Interviewer: The target is a DtxR-family iron-dependent repressor from Lachnospiraceae, possibly a single domain of it: MEENFYTLKGYEIKNHSEFSHTMEDYLEMIYRIASKNQYIRVNELAQMLHVSPPSSSKMVKKIKEQGYVEFEPYGIIKLTKKGKKLGQYLLHRHDVLNKFFCYINHSKSELEMVEKIEHYINEETIYHVEEFLKKHCK

The starting design is a 76-residue minibinder: MDDDEKRLLKRIILRILAAIVKLIIKIKKRKKAKKKAKGSHHYYYYYYYYDDDDDDVIKSLEMLMRQAIQLLRQLQ

Folding the sequences together gives this model.
Amino acid sequence: MEENFYTLKGYEIKNHSEFSHTMEDYLEMIYRIASKNQYIRVNELAQMLHVSPPSSSKMVKKIKEQGYVEFEPYGIIKLTKKGKKLGQYLLHRHDVLNKFFCYINHSKSELEMVEKIEHYINEETIYHVEEFLKKHCK
Amino acid sequence: MDDDEKRLLKRIILRILAAIVKLIIKIKKRKKAKKKAKGSHHYYYYYYYYDDDDDDVIKSLEMLMRQAIQLLRQLQ
């Protein structure tokens, strides 16, 4: 069974597109840290994303409201099961696109381009990119 | 590269090109709205200061698009 995050996010993006992309950036970073350390603090997240602590706290509250994180005392952020699933996909999307752009550009890293375009590429396309990479890359 | 692999790569490239086009259109729409607002002297300084990242993003997207189109041509 495949969950269609882009259908639900597409509806939200139609109304608040910049917010949805910002939420993905936050959740991806939360996943990078909290999956290893079980949590991240809101001020640490703000530092890593180069945003103010009040902005970080405000966005984390919105991410909590959508069921992706728990926001505990002392600024502690933990992923829910739903948050882990989406975070894992977002990190995977980022890595797959970087490998693909490196393949077509014959380069070692394309992170800047990935960050600019990744929010606009649907999950089906990511699956096809991954399928291609498995056949042509190790 | 065999014909099946070429077909898969063409499909991927076309979808990425579509995403790039949608993004460029979105950025240009935002710039057009800002240009209309620039009729005020106060708004000109504010929007000019924030617009330079949009131009850099468009240039980067156009470069990726050209590279993808070149690869697509090589697959034909």

How does it sit?

Designer: Its first and third helices lie against a largely helical face of the target. Along the first, L8, L9, I12 and I16 cover the target's F100, F101, H128 and F132, while A19 and L23 meet its Y120. The third reaches the target's I104, N105, M113 and K116. Nothing here is measured in a lab: the structures are computed, and each effect is judged from how a prediction rates the interface.

Interviewer: The binder's Q67 hydrogen-bonds to the target's N105. Suppose Q67L is present. Is the design a poorer binder?

Designer: Yes, it is predicted to be much poorer, and no reliable binding pose emerges. Leucine cannot hydrogen-bond through its side chain, which may leave N105 without a partner.

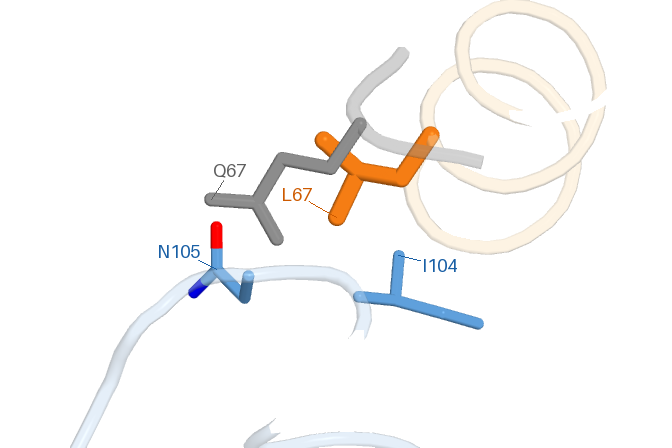
Q67L beside the target's I104 and N105, with the old side chain gray, the new one orange and target residues blue. Only one of the repeated predictions is pictured each time, with dashes for its possible hydrogen bonds; the text follows the consensus of the predictions, so the two can differ.

Interviewer: D56, on the binder's third helix, has no stable target contact. Could D56R weaken the interaction?

Designer: Unlikely; it is predicted to strengthen it greatly. R56 forms a salt bridge with the target's E112, so a long, positive side chain probably suits a spot where aspartate faced a like charge. The binder's L23 and L61 also gain contact with the target's I117, and S60 meets its M113 as L64 leaves it. This becomes the baseline.

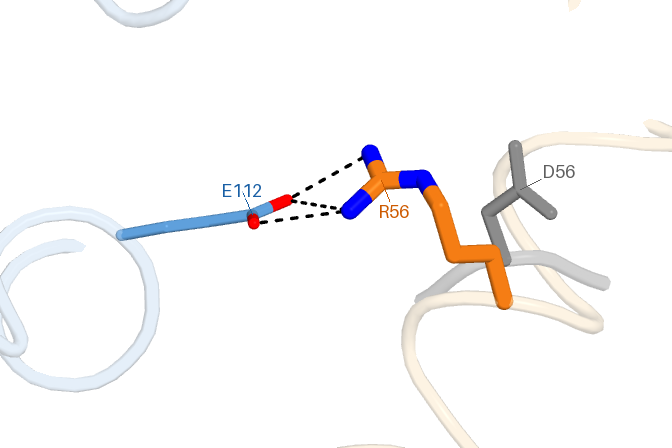
D56R with the target's E112.

Interviewer: The binder's L8 rests against the target's H128, E131 and F132, and R56 has that salt bridge. Say L8R+R56Y goes in. Gain, loss or no real change?

Designer: A large predicted loss, with no dependable pose. The pair puts a charge beside aromatic rings and removes the partner for E112. Either could be responsible.

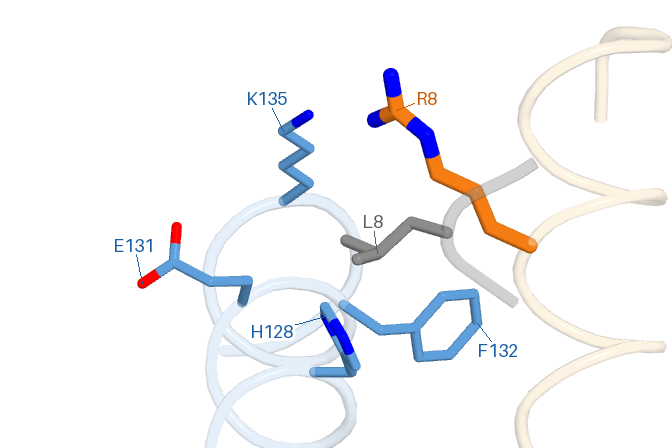
L8R with the target's H128, E131, F132 and K135.

Interviewer: L9, on the binder's first helix, lies against the target's F100 and F132. How should L9I rank against the baseline?

Designer: Far below it in predicted binding, and its placement is uncertain. Isoleucine is just as hydrophobic but branches nearer the backbone, so the fit against these rings seems to depend on shape.

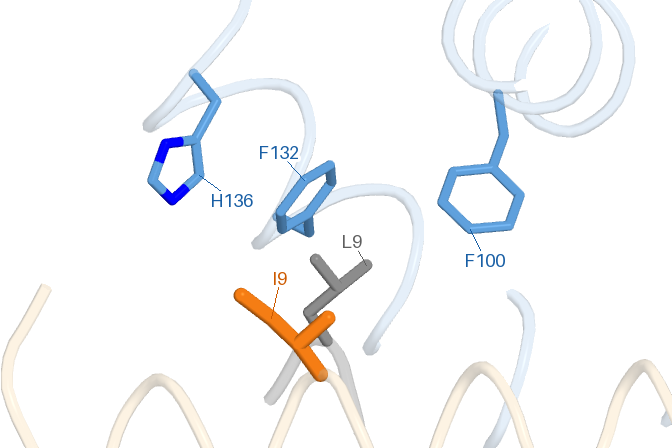
L9I with the target's F100, F132 and H136.

Interviewer: In the baseline, the binder's Y46, on its second helix, grazes the target's Y11, and Q67 only brushes the target's I104 and N105. Is Y46L+Q67Y bad news?

Designer: Yes, very bad news for predicted binding. L46 finds no lasting contact, and Y67 leans on N105. The binder's E5, L8 and K26 lose contacts with the target's K135, E131 and E18, respectively. A ring may be too bulky at 67, though the two mutations cannot be separated here.

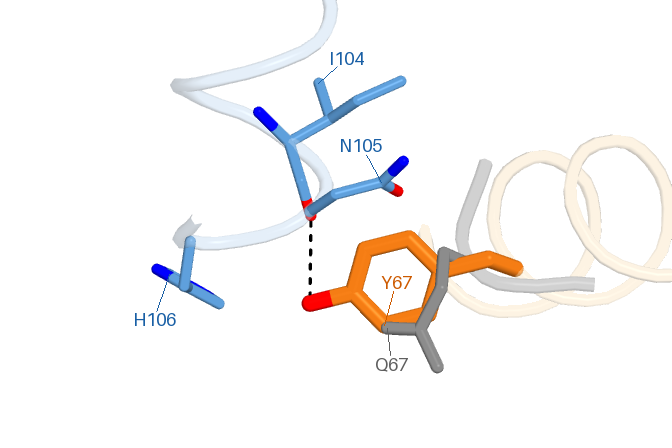
Q67Y with the target's I104, N105 and H106.

Interviewer: V57, on the binder's third helix, touches the target's K116. Suppose it carries V57L. Does it bind less well?

Designer: Yes, far less well in the prediction. The binder shifts, and L57 lands on the target's Y120. The binder's L23 loses the target's K116 and I117, and L8 loses E131. The larger side chain may lack room among its present neighbours.

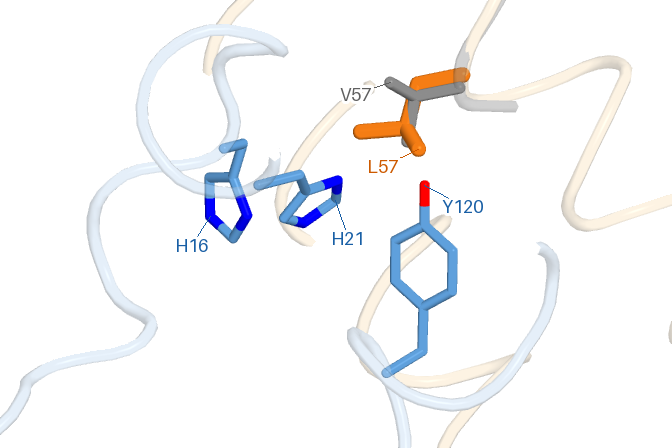
V57L with the target's H16, H21 and Y120, the old binder overlaid on the new pose.

Interviewer: The binder's Y50 sits in a loop, against the target's Y11. Could Y50F weaken binding?

Designer: Unlikely; predicted binding stays similar. F50 has no persistent target contact, which suggests that neither the hydroxyl nor the contact with Y11 matters much. The baseline keeps tyrosine.

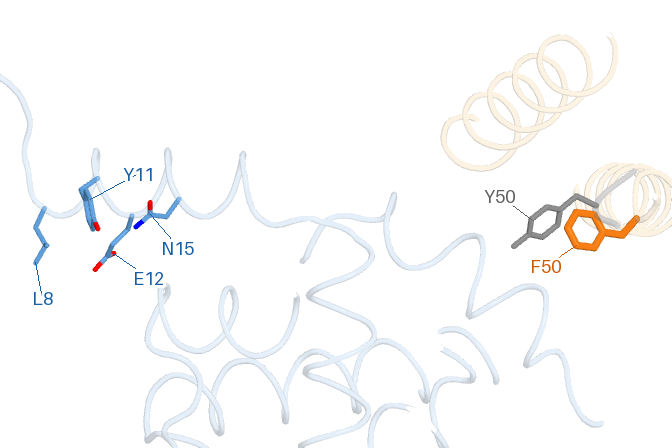
Y50F with the target's L8, Y11, E12 and N15.

Interviewer: The binder's L23 touches the target's K116, I117 and Y120, and V57 touches K116. Say L23A+V57L is built in. Gain, loss or no real change?

Designer: A predicted gain, and both mutations enter the baseline. A23 keeps only Y120, while L57 lies against the target's E112 and K116. The binder's K22 gains Y120 and L64 regains the target's M113. Against that, K26 loses a hydrogen bond to Y120, E5 loses the target's K135, and R30 nears the like-charged K116.

Since V57L alone does badly, shrinking residue 23 plausibly makes room for it. What L23A does alone is unknown.

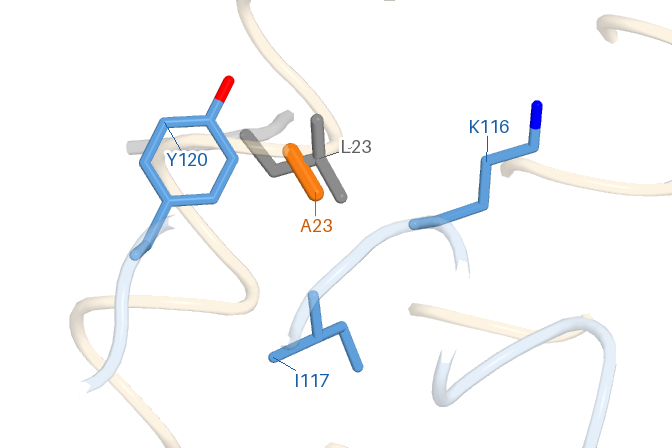
L23A with the target's K116, I117 and Y120.

Interviewer: The binder's Y46 now has no regular contact with the target. Where does Y46G rank?

Designer: Level with the baseline in predicted binding. Glycine makes no stable contact either, so this side chain appears dispensable for the interface. The mutation is not carried forward.

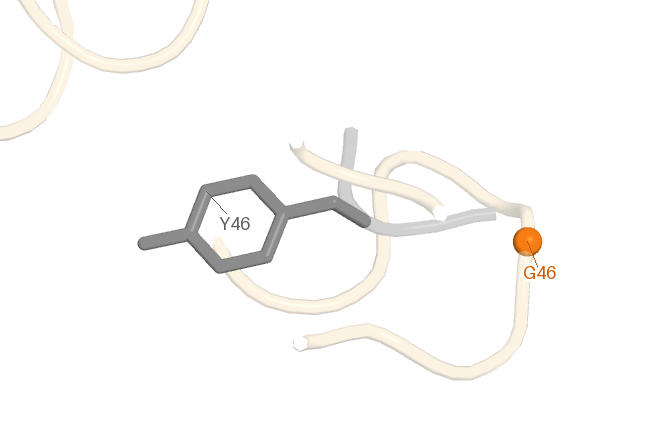
Y46G, with the old binder overlaid on the new pose and no target residue near enough to draw.

Interviewer: A19, on the binder's first helix, sits against the target's Y120 and I121. Is A19I bad news?

Designer: Yes, predicted binding drops sharply, and no convincing pose remains. Alanine's methyl group probably fills the available space, so a branched side chain would hold the helix away.

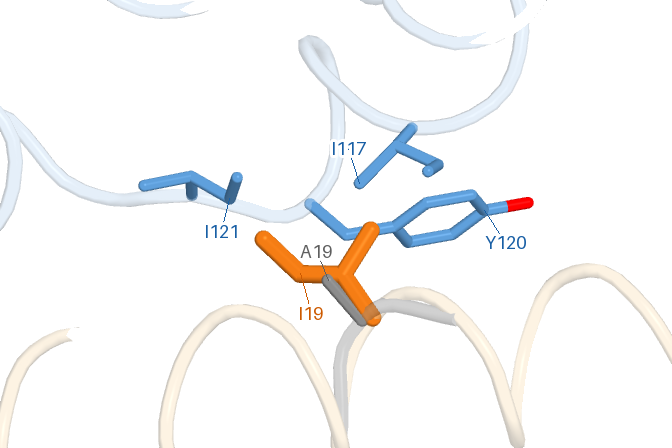
A19I with the target's I117, Y120 and I121, the variant overlaid on the earlier design's pose.

Interviewer: The binder's R15 lies along the target's T125. Suppose R15K is present. Is this a poorer binder?

Designer: No, it is expected to be about as good. K15 also lies along T125, and another long, positive side chain apparently serves equally well. Arginine stays.

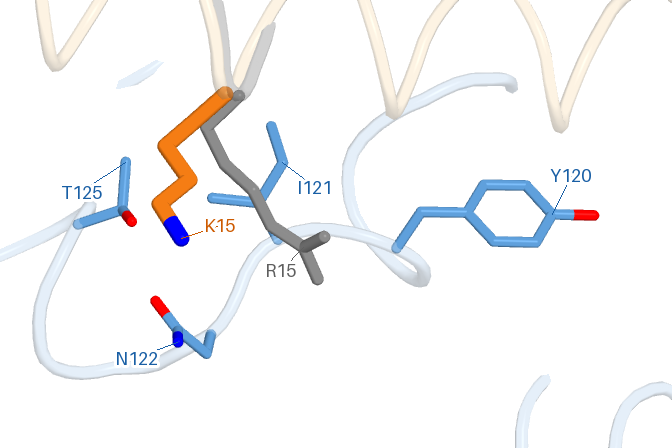
R15K with the target's Y120, I121, N122 and T125.

Interviewer: The binder's I12 nestles among the target's F100, H128 and V129. Could I12N weaken the interaction?

Designer: Yes, it likely weakens it greatly. N12 keeps H128 and touches the target's T125, but loses F100 and V129. A polar amide is presumably a poor match for that hydrophobic pair.

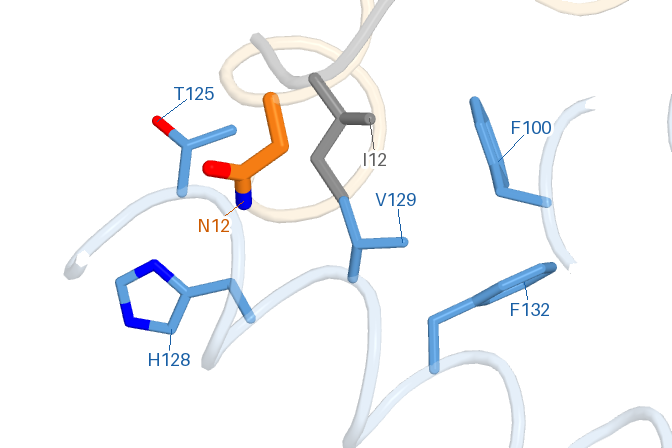
I12N with the target's F100, T125, H128, V129 and F132.

Interviewer: The binder's D2, in a loop, has no consistent contact, and its K26 skims the target's H21 and Y120. Say the design has D2S+K26V. Gain, loss or no real change?

Designer: A predicted loss. S2 stays uninvolved, and V26 only grazes the target's E18 and Y120. The pose moves, taking the binder's A19 off Y120 and L61 off the target's I117. Neither mutated position has strong contacts to explain this, and neither can be singled out.

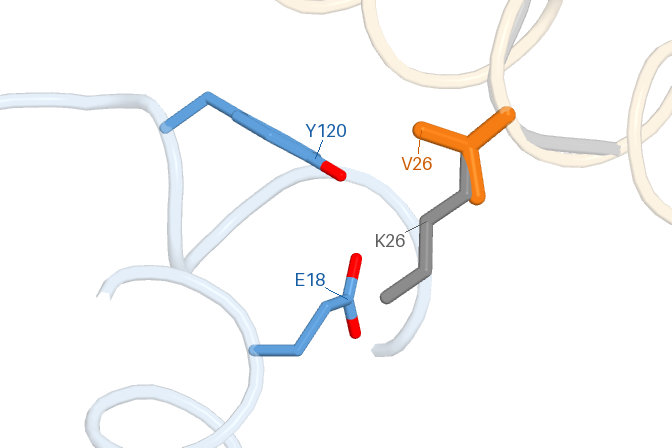
K26V with the target's E18 and Y120, the old binder overlaid on the new pose.

Interviewer: S60, on the binder's third helix, touches the target's M113. How does S60V rank?

Designer: Far below the baseline in predicted binding, without a trustworthy pose. Valine might seem a natural partner for methionine, but its branch may crowd a gap that serine fits.

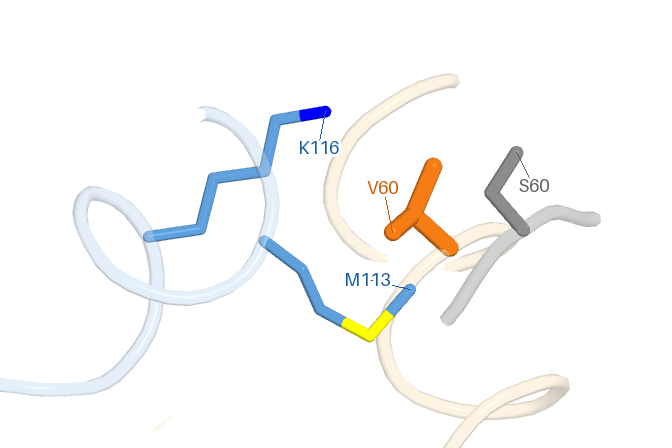
S60V with the target's M113 and K116.

Interviewer: Back to the binder's I12, against the target's F100, H128 and V129. Is I12F bad news?

Designer: Yes, the predicted loss is large. F12 touches the target's E124, T125 and H128 but, like asparagine, misses F100 and V129. The binder's I16 also loses the target's I121. Being hydrophobic seems insufficient here without a size and shape that fit.

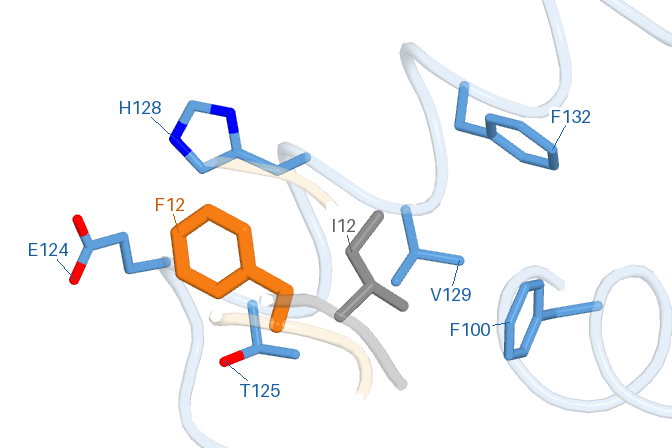
I12F with the target's F100, E124, T125, H128, V129 and F132.

Interviewer: Suppose the binder's A19, against the target's Y120 and I121, takes the mutation A19W. Does binding get poorer?

Designer: Yes, much poorer by prediction, with no credible pose. Tryptophan and isoleucine both fare badly here, which supports the idea that the helix approaches too closely for bulk.

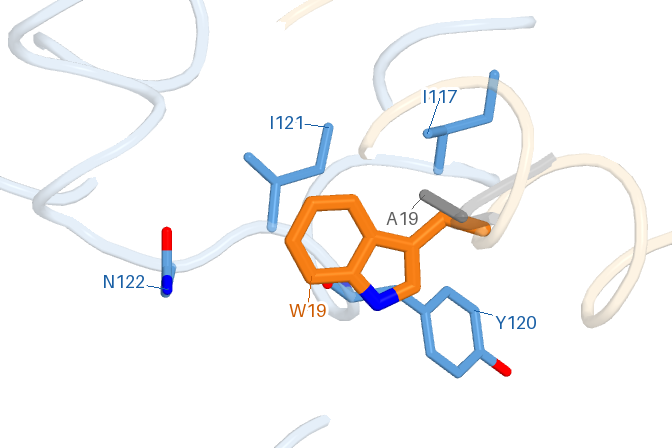
A19W with the target's I117, Y120, I121 and N122, the variant overlaid on the earlier design's pose.

Interviewer: K22, on the binder's first helix, rests on the target's Y120. Could K22Y weaken the interaction?

Designer: Yes, it is predicted to weaken it a great deal. Y22 still touches Y120, and the binder's L71 picks up the target's I104. The binder's I16 loses the target's I121 and L57 loses its E112, while R30 moves away from K116. A rigid ring may disturb the seating, but these contacts do not clearly explain so large a drop.

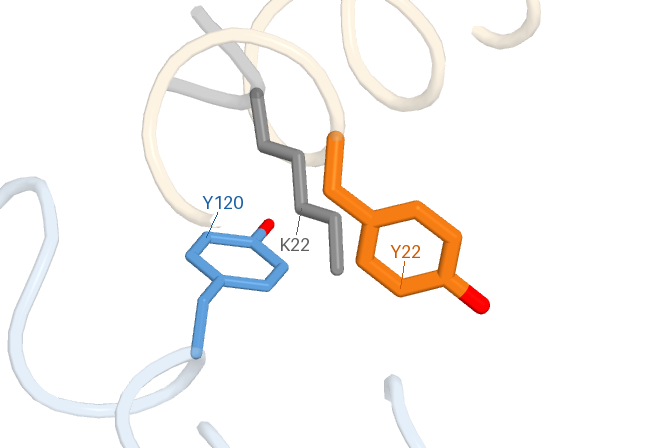
K22Y with the target's Y120.

Interviewer: The binder's Q67 still makes only glancing contact with the target's I104 and N105. Say Q67N goes in. Gain, loss or no real change?

Designer: A predicted gain, so it joins the baseline. N67 sits against I104 and hydrogen-bonds to N105. The binder's A68 also reaches I104, and L71 meets the target's Y103. Unlike leucine or tyrosine, asparagine keeps the amide, and its shorter reach probably lets this end of the helix settle closer.

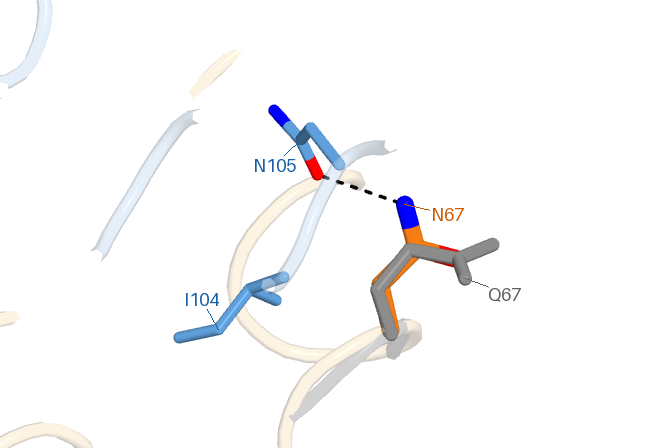
Q67N with the target's I104 and N105.

Interviewer: Which design is best overall?

Designer: The one carrying L23A+D56R+V57L+Q67N. Its predicted binding is far better than the starting design's, and its interface is modelled with confidence. Its sequence is: MDDDEKRLLKRIILRILAAIVKAIIKIKKRKKAKKKAKGSHHYYYYYYYYDDDDDRLIKSLEMLMRNAIQLLRQLQ

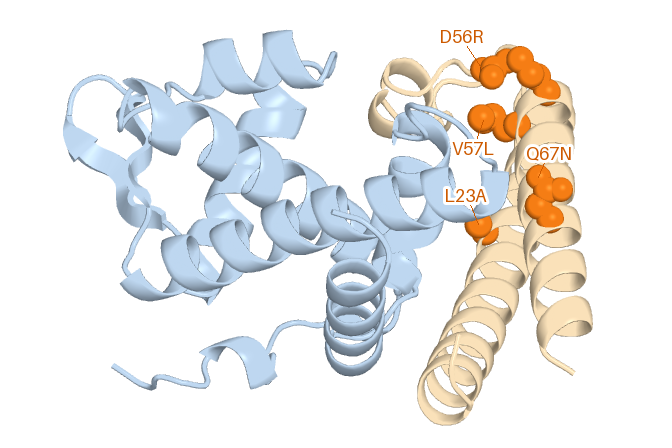
The whole final complex, with the target pale blue, the binder pale orange and side chains that differ from the start as orange spheres.

Interviewer: What does this target want from a binder?

Designer: On the binder's first helix, the predictions favor well-fitted aliphatic side chains at L8, L9, I12 and I16, covering the target's patch around F100, F101, V129 and F132. Position 19 should stay small against the target's Y120 and I121. Lysine is preferred to tyrosine at 22, and either arginine or lysine suits 15, near the target's E124 and T125.

On the third helix, they favor arginine at 56 for the target's E112, a small serine at 60 against its M113, and a short amide at 67 for its N105. The binder's L61 and L64 add hydrophobic contact around M113. Leucine at 57 is favored in company with alanine at 23, whereas the binder's tyrosines at 46 and 50 seem to contribute little.

The predictions argue against bulk at 19, branching near the backbone at 9 or 60, a polar or aromatic replacement at 12, losing the amide at 67, and enlarging 57 without making room for it.